Target: DUF4232 domain-containing protein from an uncultured Jatrophihabitans sp.

Target sequence: MSSAAPRSTCTNVTVRVIRGSAAQGIEFAALQFSNAGKKACELYGYPMATLRLQGKQIGTPAQPATTATSAMKLAPGGTAESRLVDYVSCQAPLSDSVRVVVPGSTIHTVRPAQLRACVLRVGKLGQPE

Starting nanobody, numbered sequentially along the chain: DVQLVESGGGLVQPGGSLRLSCAASGDIFGIIVMGWYRQAPGKQRELVATILEDGLSKYADSVKGRFTISRDNAKNTVYLQMNSLRPEDTAVYYCNANKFRSSGRILDYWGQGTLVTVSS

Predicted structure:
Amino acid sequence: MSSAAPRSTCTNVTVRVIRGSAAQGIEFAALQFSNAGKKACELYGYPMATLRLQGKQIGTPAQPATTATSAMKLAPGGTAESRLVDYVSCQAPLSDSVRVVVPGSTIHTVRPAQLRACVLRVGKLGQPE
Amino acid sequence: DVQLVESGGGLVQPGGSLRLSCAASGDIFGIIVMGWYRQAPGKQRELVATILEDGLSKYADSVKGRFTISRDNAKNTVYLQMNSLRPEDTAVYYCNANKFRSSGRILDYWGQGTLVTVSS
């Protein structure tokens, strides 16, 4: 039996990006992944998130905020959230969008987002609040 | 809700050291930034140091090289080691946590503060 790593089983996922207010030099966006399919599925891993300006990448992709295992099971209509956080310590250009890759998947989308690529982190999947 | 409890404040002579602790409890999922602020009488509260979940830290210029922020994620506790204290460090020190909501709003939680007095 060949060895295989767990992979996300969600194949119909919608992505929302919800920008948060800046506070004390911190800016964030909630990256929400909703199971738009009719069966329960699992997301595994951290999303990829890369800021863009005028169609070009700015900065490097966000780093995982932790080394913890990130996984979440989603019922139909269920939503998982990862927090994209920028610790604003520089004067990098303001993005117009973010390219988001669904955890453990090739599913991706580009969504409007105004963030700076100073110190970007993406969090472990969790329940939206 | 989130509760933040500071401890470790006190009276110390110039050049001395203190270690502040801030224990977080309650509904702590979603907190991504914790930090220390201070407020001297009649002045605005000012940032001292912040720390992300992965340990990345930032300091006010006035405390760089003298203060160190750290965290113990297993205990949900953040520390501020204050060395080479000066009279101008006298203030009430407040622990802060930012919890991000999916609506895009930020919830700020504050402790009640711990007094640090640096006096000869």

All structures here are computed, and each change in binding reflects how a structure prediction model rates that variant's interface, with nothing measured.

## Mutant 1

D27->M and F29->V change CDR1, while S102->P and G104->M change CDR3. The starting design cannot be placed reliably on the target, so the old residues have no known partners. The set is predicted to diminish binding. The placement stays uncertain and offers no explanation, and the start remains the running best.

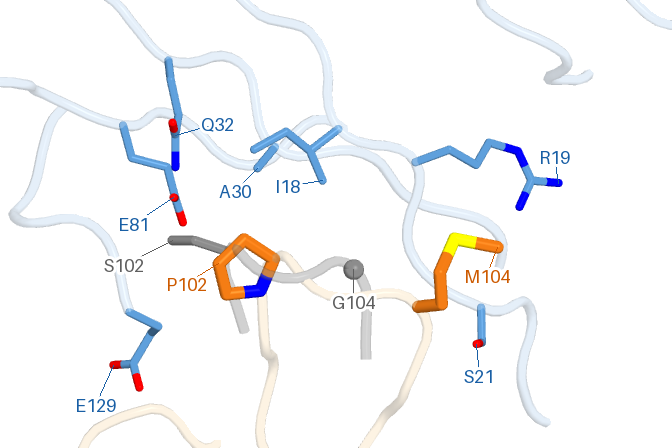
S102->P and G104->M near target S21, E81 and E129, with old side chains in gray, new ones in orange and target residues in blue. Each close-up shows one of several predicted models, with close polar atoms joined by dashes; the text counts only contacts that most of the models share.

## Mutant 2

D54->E lengthens an acidic CDR2 side chain that has no established contacts. Predicted binding is essentially unchanged. The nanobody still lacks a settled position, and the swap is not kept.

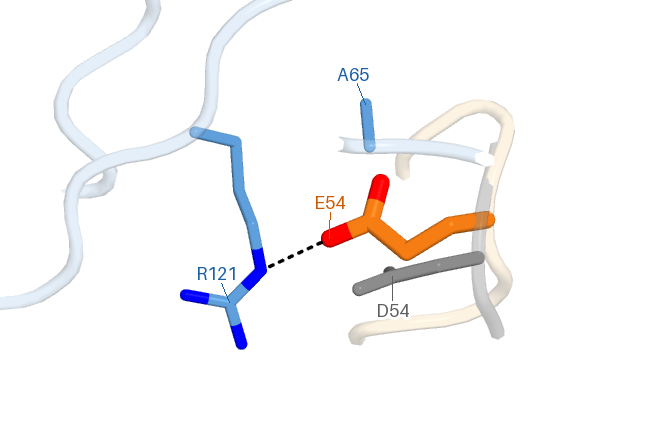
D54->E with target A65 and R121.

## Mutant 3

I31->R puts a long, positive side chain in CDR1, replacing an isoleucine with no known partner. The prediction stays about level. Binder R31 packs against target R83 and hydrogen-bonds to it through its backbone, but the neighboring positive charges may cancel the benefit. The start stays the running best.

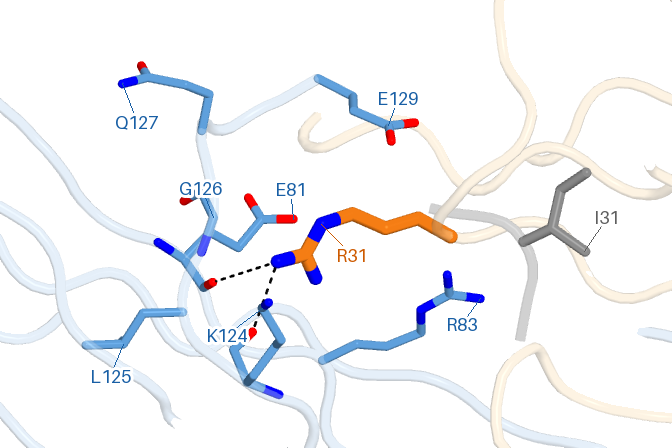
I31->R with target E81, R83 and E129.

## Mutant 4

I31->R and D54->E return, joined by E53->D and G55->F in CDR2. None of the old residues has a dependable contact. The result is a predicted gain, and all four swaps enter the running best.

Binder R31 forms salt bridges with target E81 and E129, packs on R83 and hydrogen-bonds to the Q127 backbone. Binder D53 pairs with target R121 and rests on A65. Binder E54 hydrogen-bonds to the target's A65 backbone and T67, while binder F55 covers target A65, T66, T67 and R121. Complementary charges and a broad ring plausibly anchor the loops together, though no single swap can take the credit.

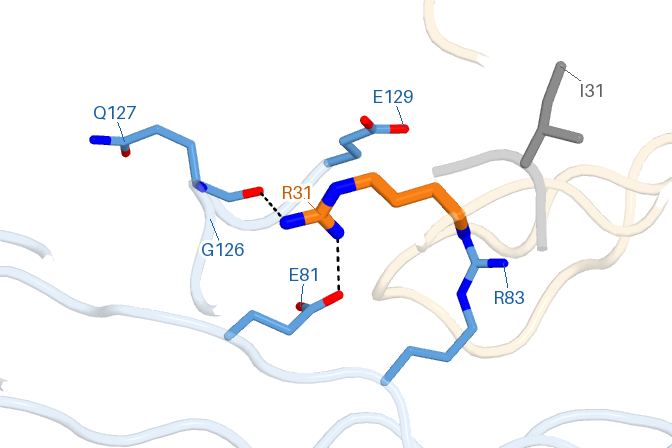
I31->R with target E81, R83, Q127 and E129.

## Mutant 5

S102->A removes a CDR3 hydroxyl. The serine hydrogen-bonds to target E81 and the E129 backbone, and packs against P128 and E129. A predicted loss follows, and the binding arrangement becomes uncertain. The hydroxyl probably helps fasten CDR3 to this acidic patch, so serine stays.

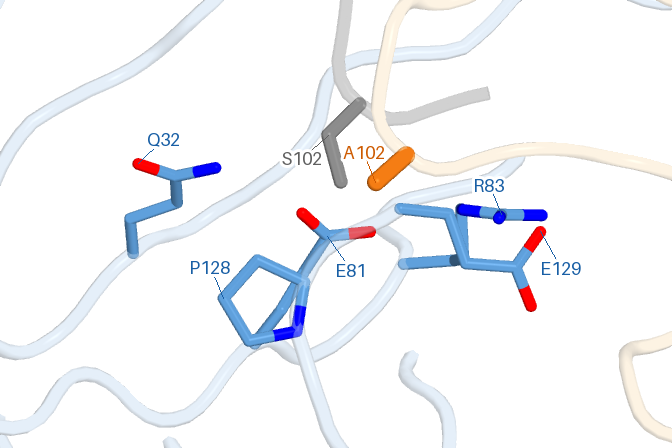
S102->A with target E81, P128 and E129.

## Mutant 6

D53->M replaces the CDR2 aspartate that touches target A65 and forms a salt bridge with R121. The swap is predicted to diminish binding sharply, leaving no reliable placement. Methionine cannot balance the arginine's charge, and its extra length may fit poorly. D53 is retained.

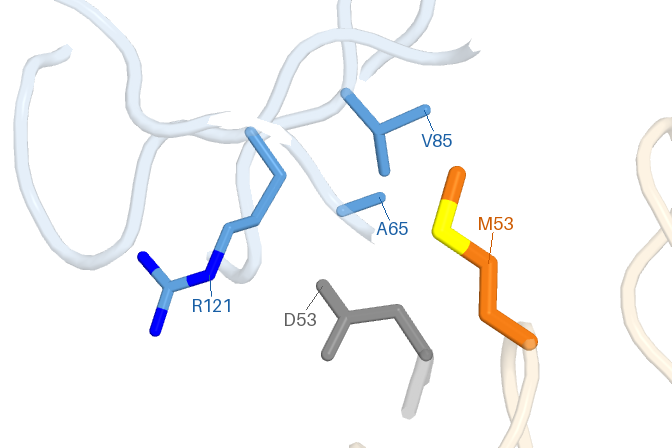
D53->M with target A65, V85 and R121.

## Mutant 7

F55->K exchanges the CDR2 ring lying over target A65, T66, T67 and R121 for a flexible, positive chain. This brings a predicted loss and an unresolved interface. Lysine likely covers the loop less well and may be repelled by target R121. F55 stays.

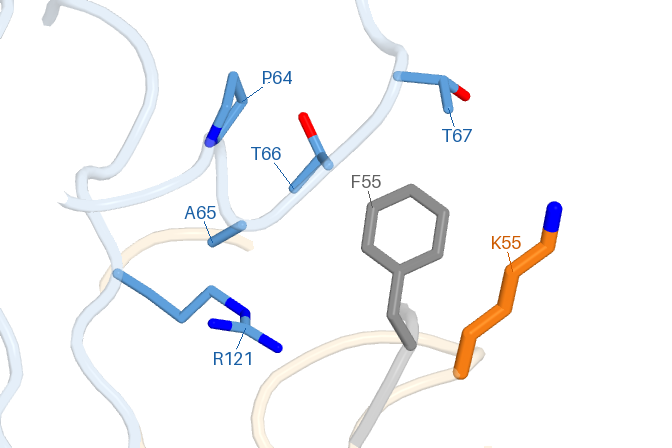
F55->K with target A65, T66, T67 and R121.

## Mutant 8

R31->I restores the original CDR1 residue in place of the arginine that reaches target E81, R83, Q127 and E129. Predicted binding falls, and the nanobody loses its defined position. Arginine, neutral when tried alone, therefore helps alongside the new CDR2, probably through polar contacts that isoleucine cannot make. It is kept.

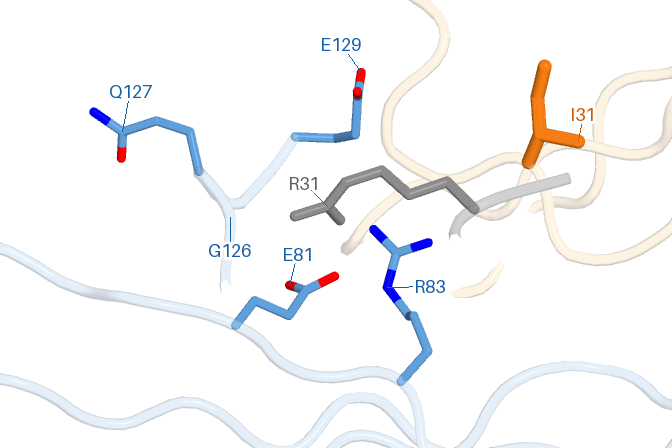
R31->I with target E81, R83, Q127 and E129.

## Mutant 9

G104->L adds a side chain where the CDR3 glycine shares a backbone hydrogen bond with target S21. The swap is predicted to diminish binding.

Leucine keeps that bond and packs on target I18 and F28, and binder R31, N98 and F100 pick up contacts elsewhere. However, R31 loses its links to target E81, R83 and Q127. The added bulk may shift the nanobody at the expense of more valuable interactions, so glycine remains.

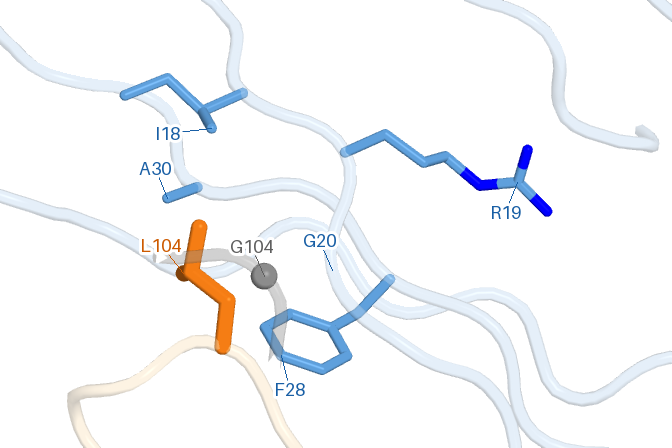
G104->L with target I18, F28 and A30.

## Mutant 10

G30->D in CDR1, F55->T and K58->I in CDR2, and I106->A in CDR3 come together. Binder G30 and K58 have no steady partners, F55 covers target A65 through T67 and R121, and I106 packs on target S21 through A23 and F28. The combination gives a predicted loss with no dependable placement. Shrinking the two packing residues is a plausible cause, but the effects cannot be separated. None is kept.

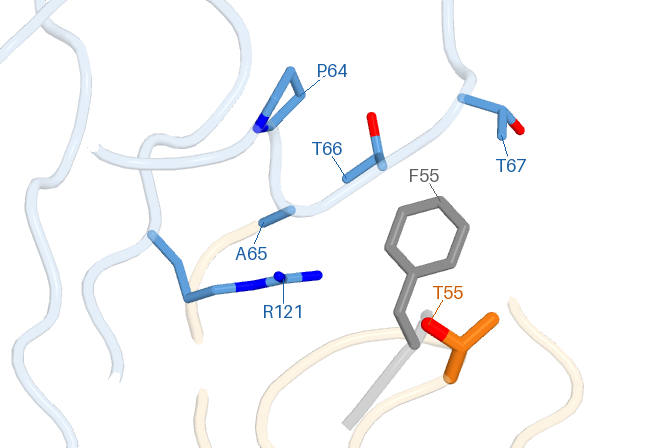
F55->T, with the mutant laid onto the earlier design's pose, near target A65, T66, T67 and R121.

## Mutant 11

L56->K charges a CDR2 position that packs against target V119. Binding is predicted to weaken, and the interface is no longer well defined. Lysine probably suits the nonpolar valine poorly, especially with target R121 nearby. Leucine stays.

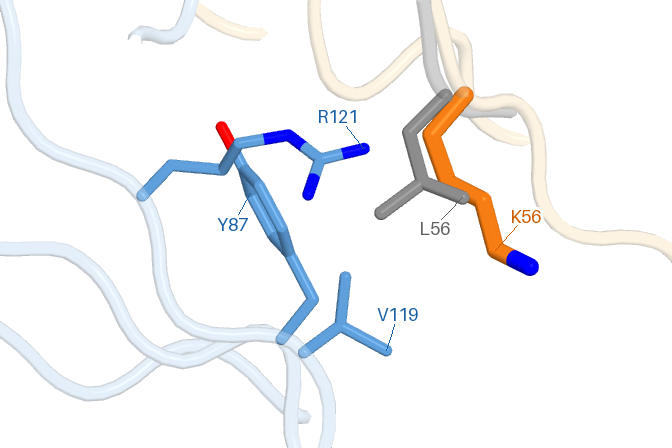
L56->K with target Y87, V119 and R121.

## Mutant 12

L52->V in CDR2 accompanies N96->I, N98->S and G104->E in CDR3. Binder L52 packs on target Y87, N96 grazes Q24, N98 grazes A23 and Q24, and G104 bonds to the S21 backbone. The predicted loss is large, and no credible arrangement emerges. A shorter reach at binder position 52 or crowding at 104 could contribute, but neither is isolated. The set is dropped.

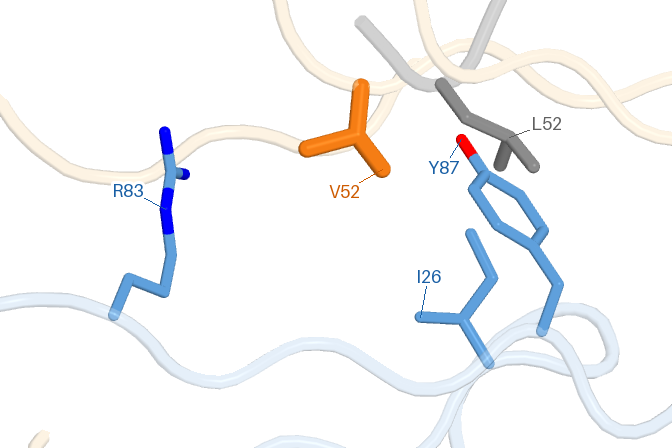
L52->V with target I26, R83 and Y87.

## Mutant 13

N98->I makes a CDR3 residue nonpolar where the asparagine only brushes target A23 and Q24. The swap is predicted to boost binding and joins the running best.

Isoleucine packs against both residues, and the backbone of binder I106 gains a hydrogen bond to target S21. Binder R31 gives up target Q127 and its packing on E129, and binder L56 leaves target V119. A snugger fit of CDR3 against this loop seems to outweigh those losses.

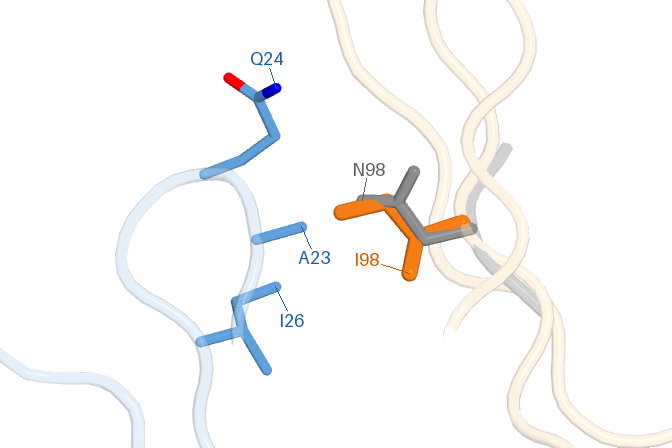
N98->I with target A23, Q24 and I26.

## Mutant 14

R31->Q in CDR1 comes with N96->D, F100->L and G104->L in CDR3. Binder R31 pairs with target E81 and packs on R83, N96 skims Q24, and G104 bonds to S21. Binder F100 lies against target I26, F28, R83 and V85, with a backbone hydrogen bond to R83.

Predicted binding drops steeply, and the placement becomes unreliable. Losing both a salt bridge and an aromatic ring may add to the cost already seen for G104->L. All four swaps are discarded.

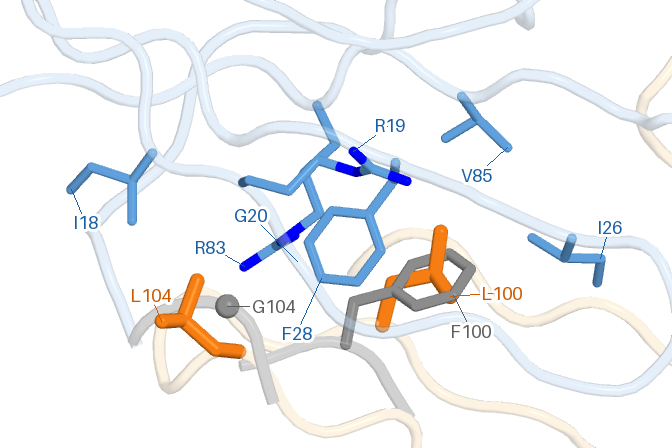
F100->L and G104->L with target I18, I26, F28, R83 and V85.

## Mutant 15

L52->I and F55->V in CDR2 combine with R101->K and R105->W in CDR3. Binder L52 packs on and hydrogen-bonds to target Y87, and F55 covers target A65 through T67. Binder R101 lightly touches target F28, R83 and E129, and R105 grazes S21 and F28.

The outcome is a large predicted loss with no settled interface. Valine may cover too little of the target loop, consistent with the other replacements of F55, though any of these swaps could be responsible. The running best is unchanged.

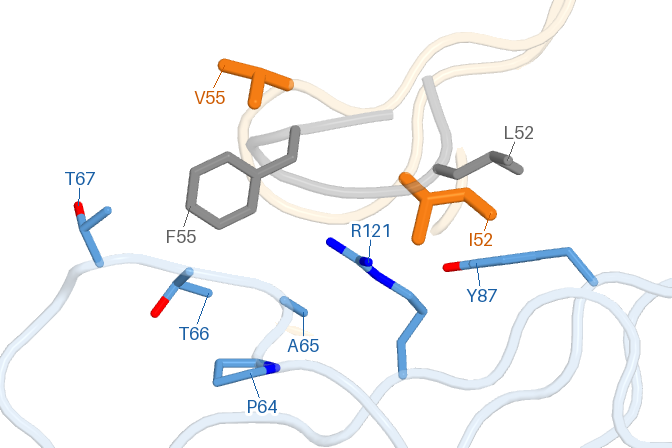
F55->V and L52->I, with the mutant laid onto the earlier design's pose, near target A65, T66, T67 and Y87.

## Mutant 16

I98->T puts a smaller, polar residue in place of the CDR3 isoleucine packed on target A23 and Q24. It is predicted to diminish binding. Threonine only grazes Q24. Despite some new contacts elsewhere, binder F100 loses target R83 and binder S102 slips off target P128. Like asparagine, threonine probably offers too little nonpolar surface here, so I98 stays.

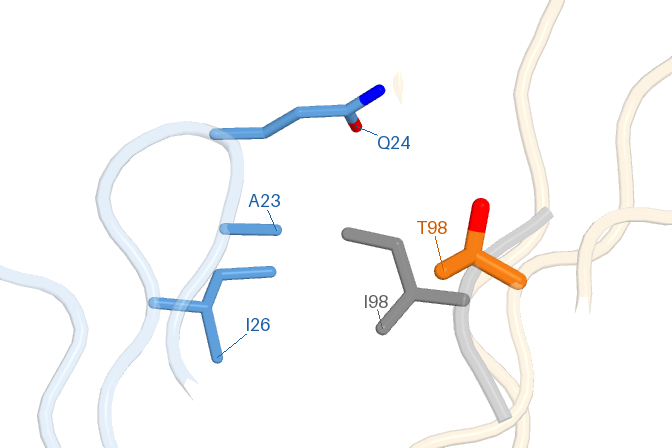
I98->T with target A23, Q24 and I26.

## Mutant 17

K58->I, now alone, replaces a CDR2 lysine that makes only glancing contact with target V88 and S89. The swap yields a predicted gain and is kept.

Isoleucine packs on target Y87, and binder V33, L52 and L56 gain packing on target F28, I26 and V119, respectively. Binder L52 and G104 lose their backbone hydrogen bonds, and binder F100 leaves target I26. Better nonpolar packing likely explains the gain. The loss in mutant 10 thus concealed a swap that helps on this background.

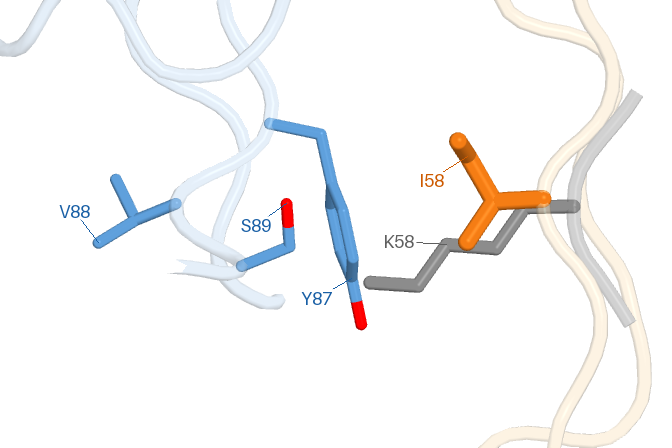
K58->I with target Y87, V88 and S89.

## What the predictions favor

The overall best is mutant 17, carrying I31->R, E53->D, D54->E, G55->F, K58->I and N98->I. Its interface is confidently modelled, and its predicted binding is far better than the start's.

Final sequence: DVQLVESGGGLVQPGGSLRLSCAASGDIFGRIVMGWYRQAPGKQRELVATILDEFLSIYADSVKGRFTISRDNAKNTVYLQMNSLRPEDTAVYYCNAIKFRSSGRILDYWGQGTLVTVSS

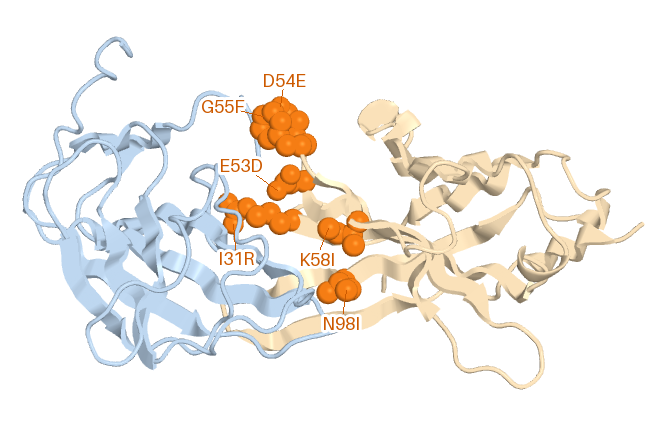
The final complex, with the target in pale blue, the binder in pale orange and side chains that differ from the start as orange spheres.

In CDR2, the predictions favor an aspartate at 53 facing target R121 and an aromatic ring at 55 over target A65 through T67, where binder E54 adds hydrogen bonds. Nonpolar residues at binder 52, 56 and 58 cover target I26, V85, Y87 and V119.

In CDR3, they favor isoleucine at 98 against target A23, Q24 and F28, a hydroxyl at 102 beside target E81 and E129, and glycine at 104. Binder F100 and I106 also pack around target F28, although neither is tested alone. In CDR1, arginine is preferred to isoleucine at 31, but its partners vary: it ends up against target R83 and the K124 backbone, without its earlier salt bridges.

The changes to avoid, by these predictions, are lysine at binder 55, 56 or 58, removal of the charge at 53 or the hydroxyl at 102, small polar residues at 98, and bulk at 104.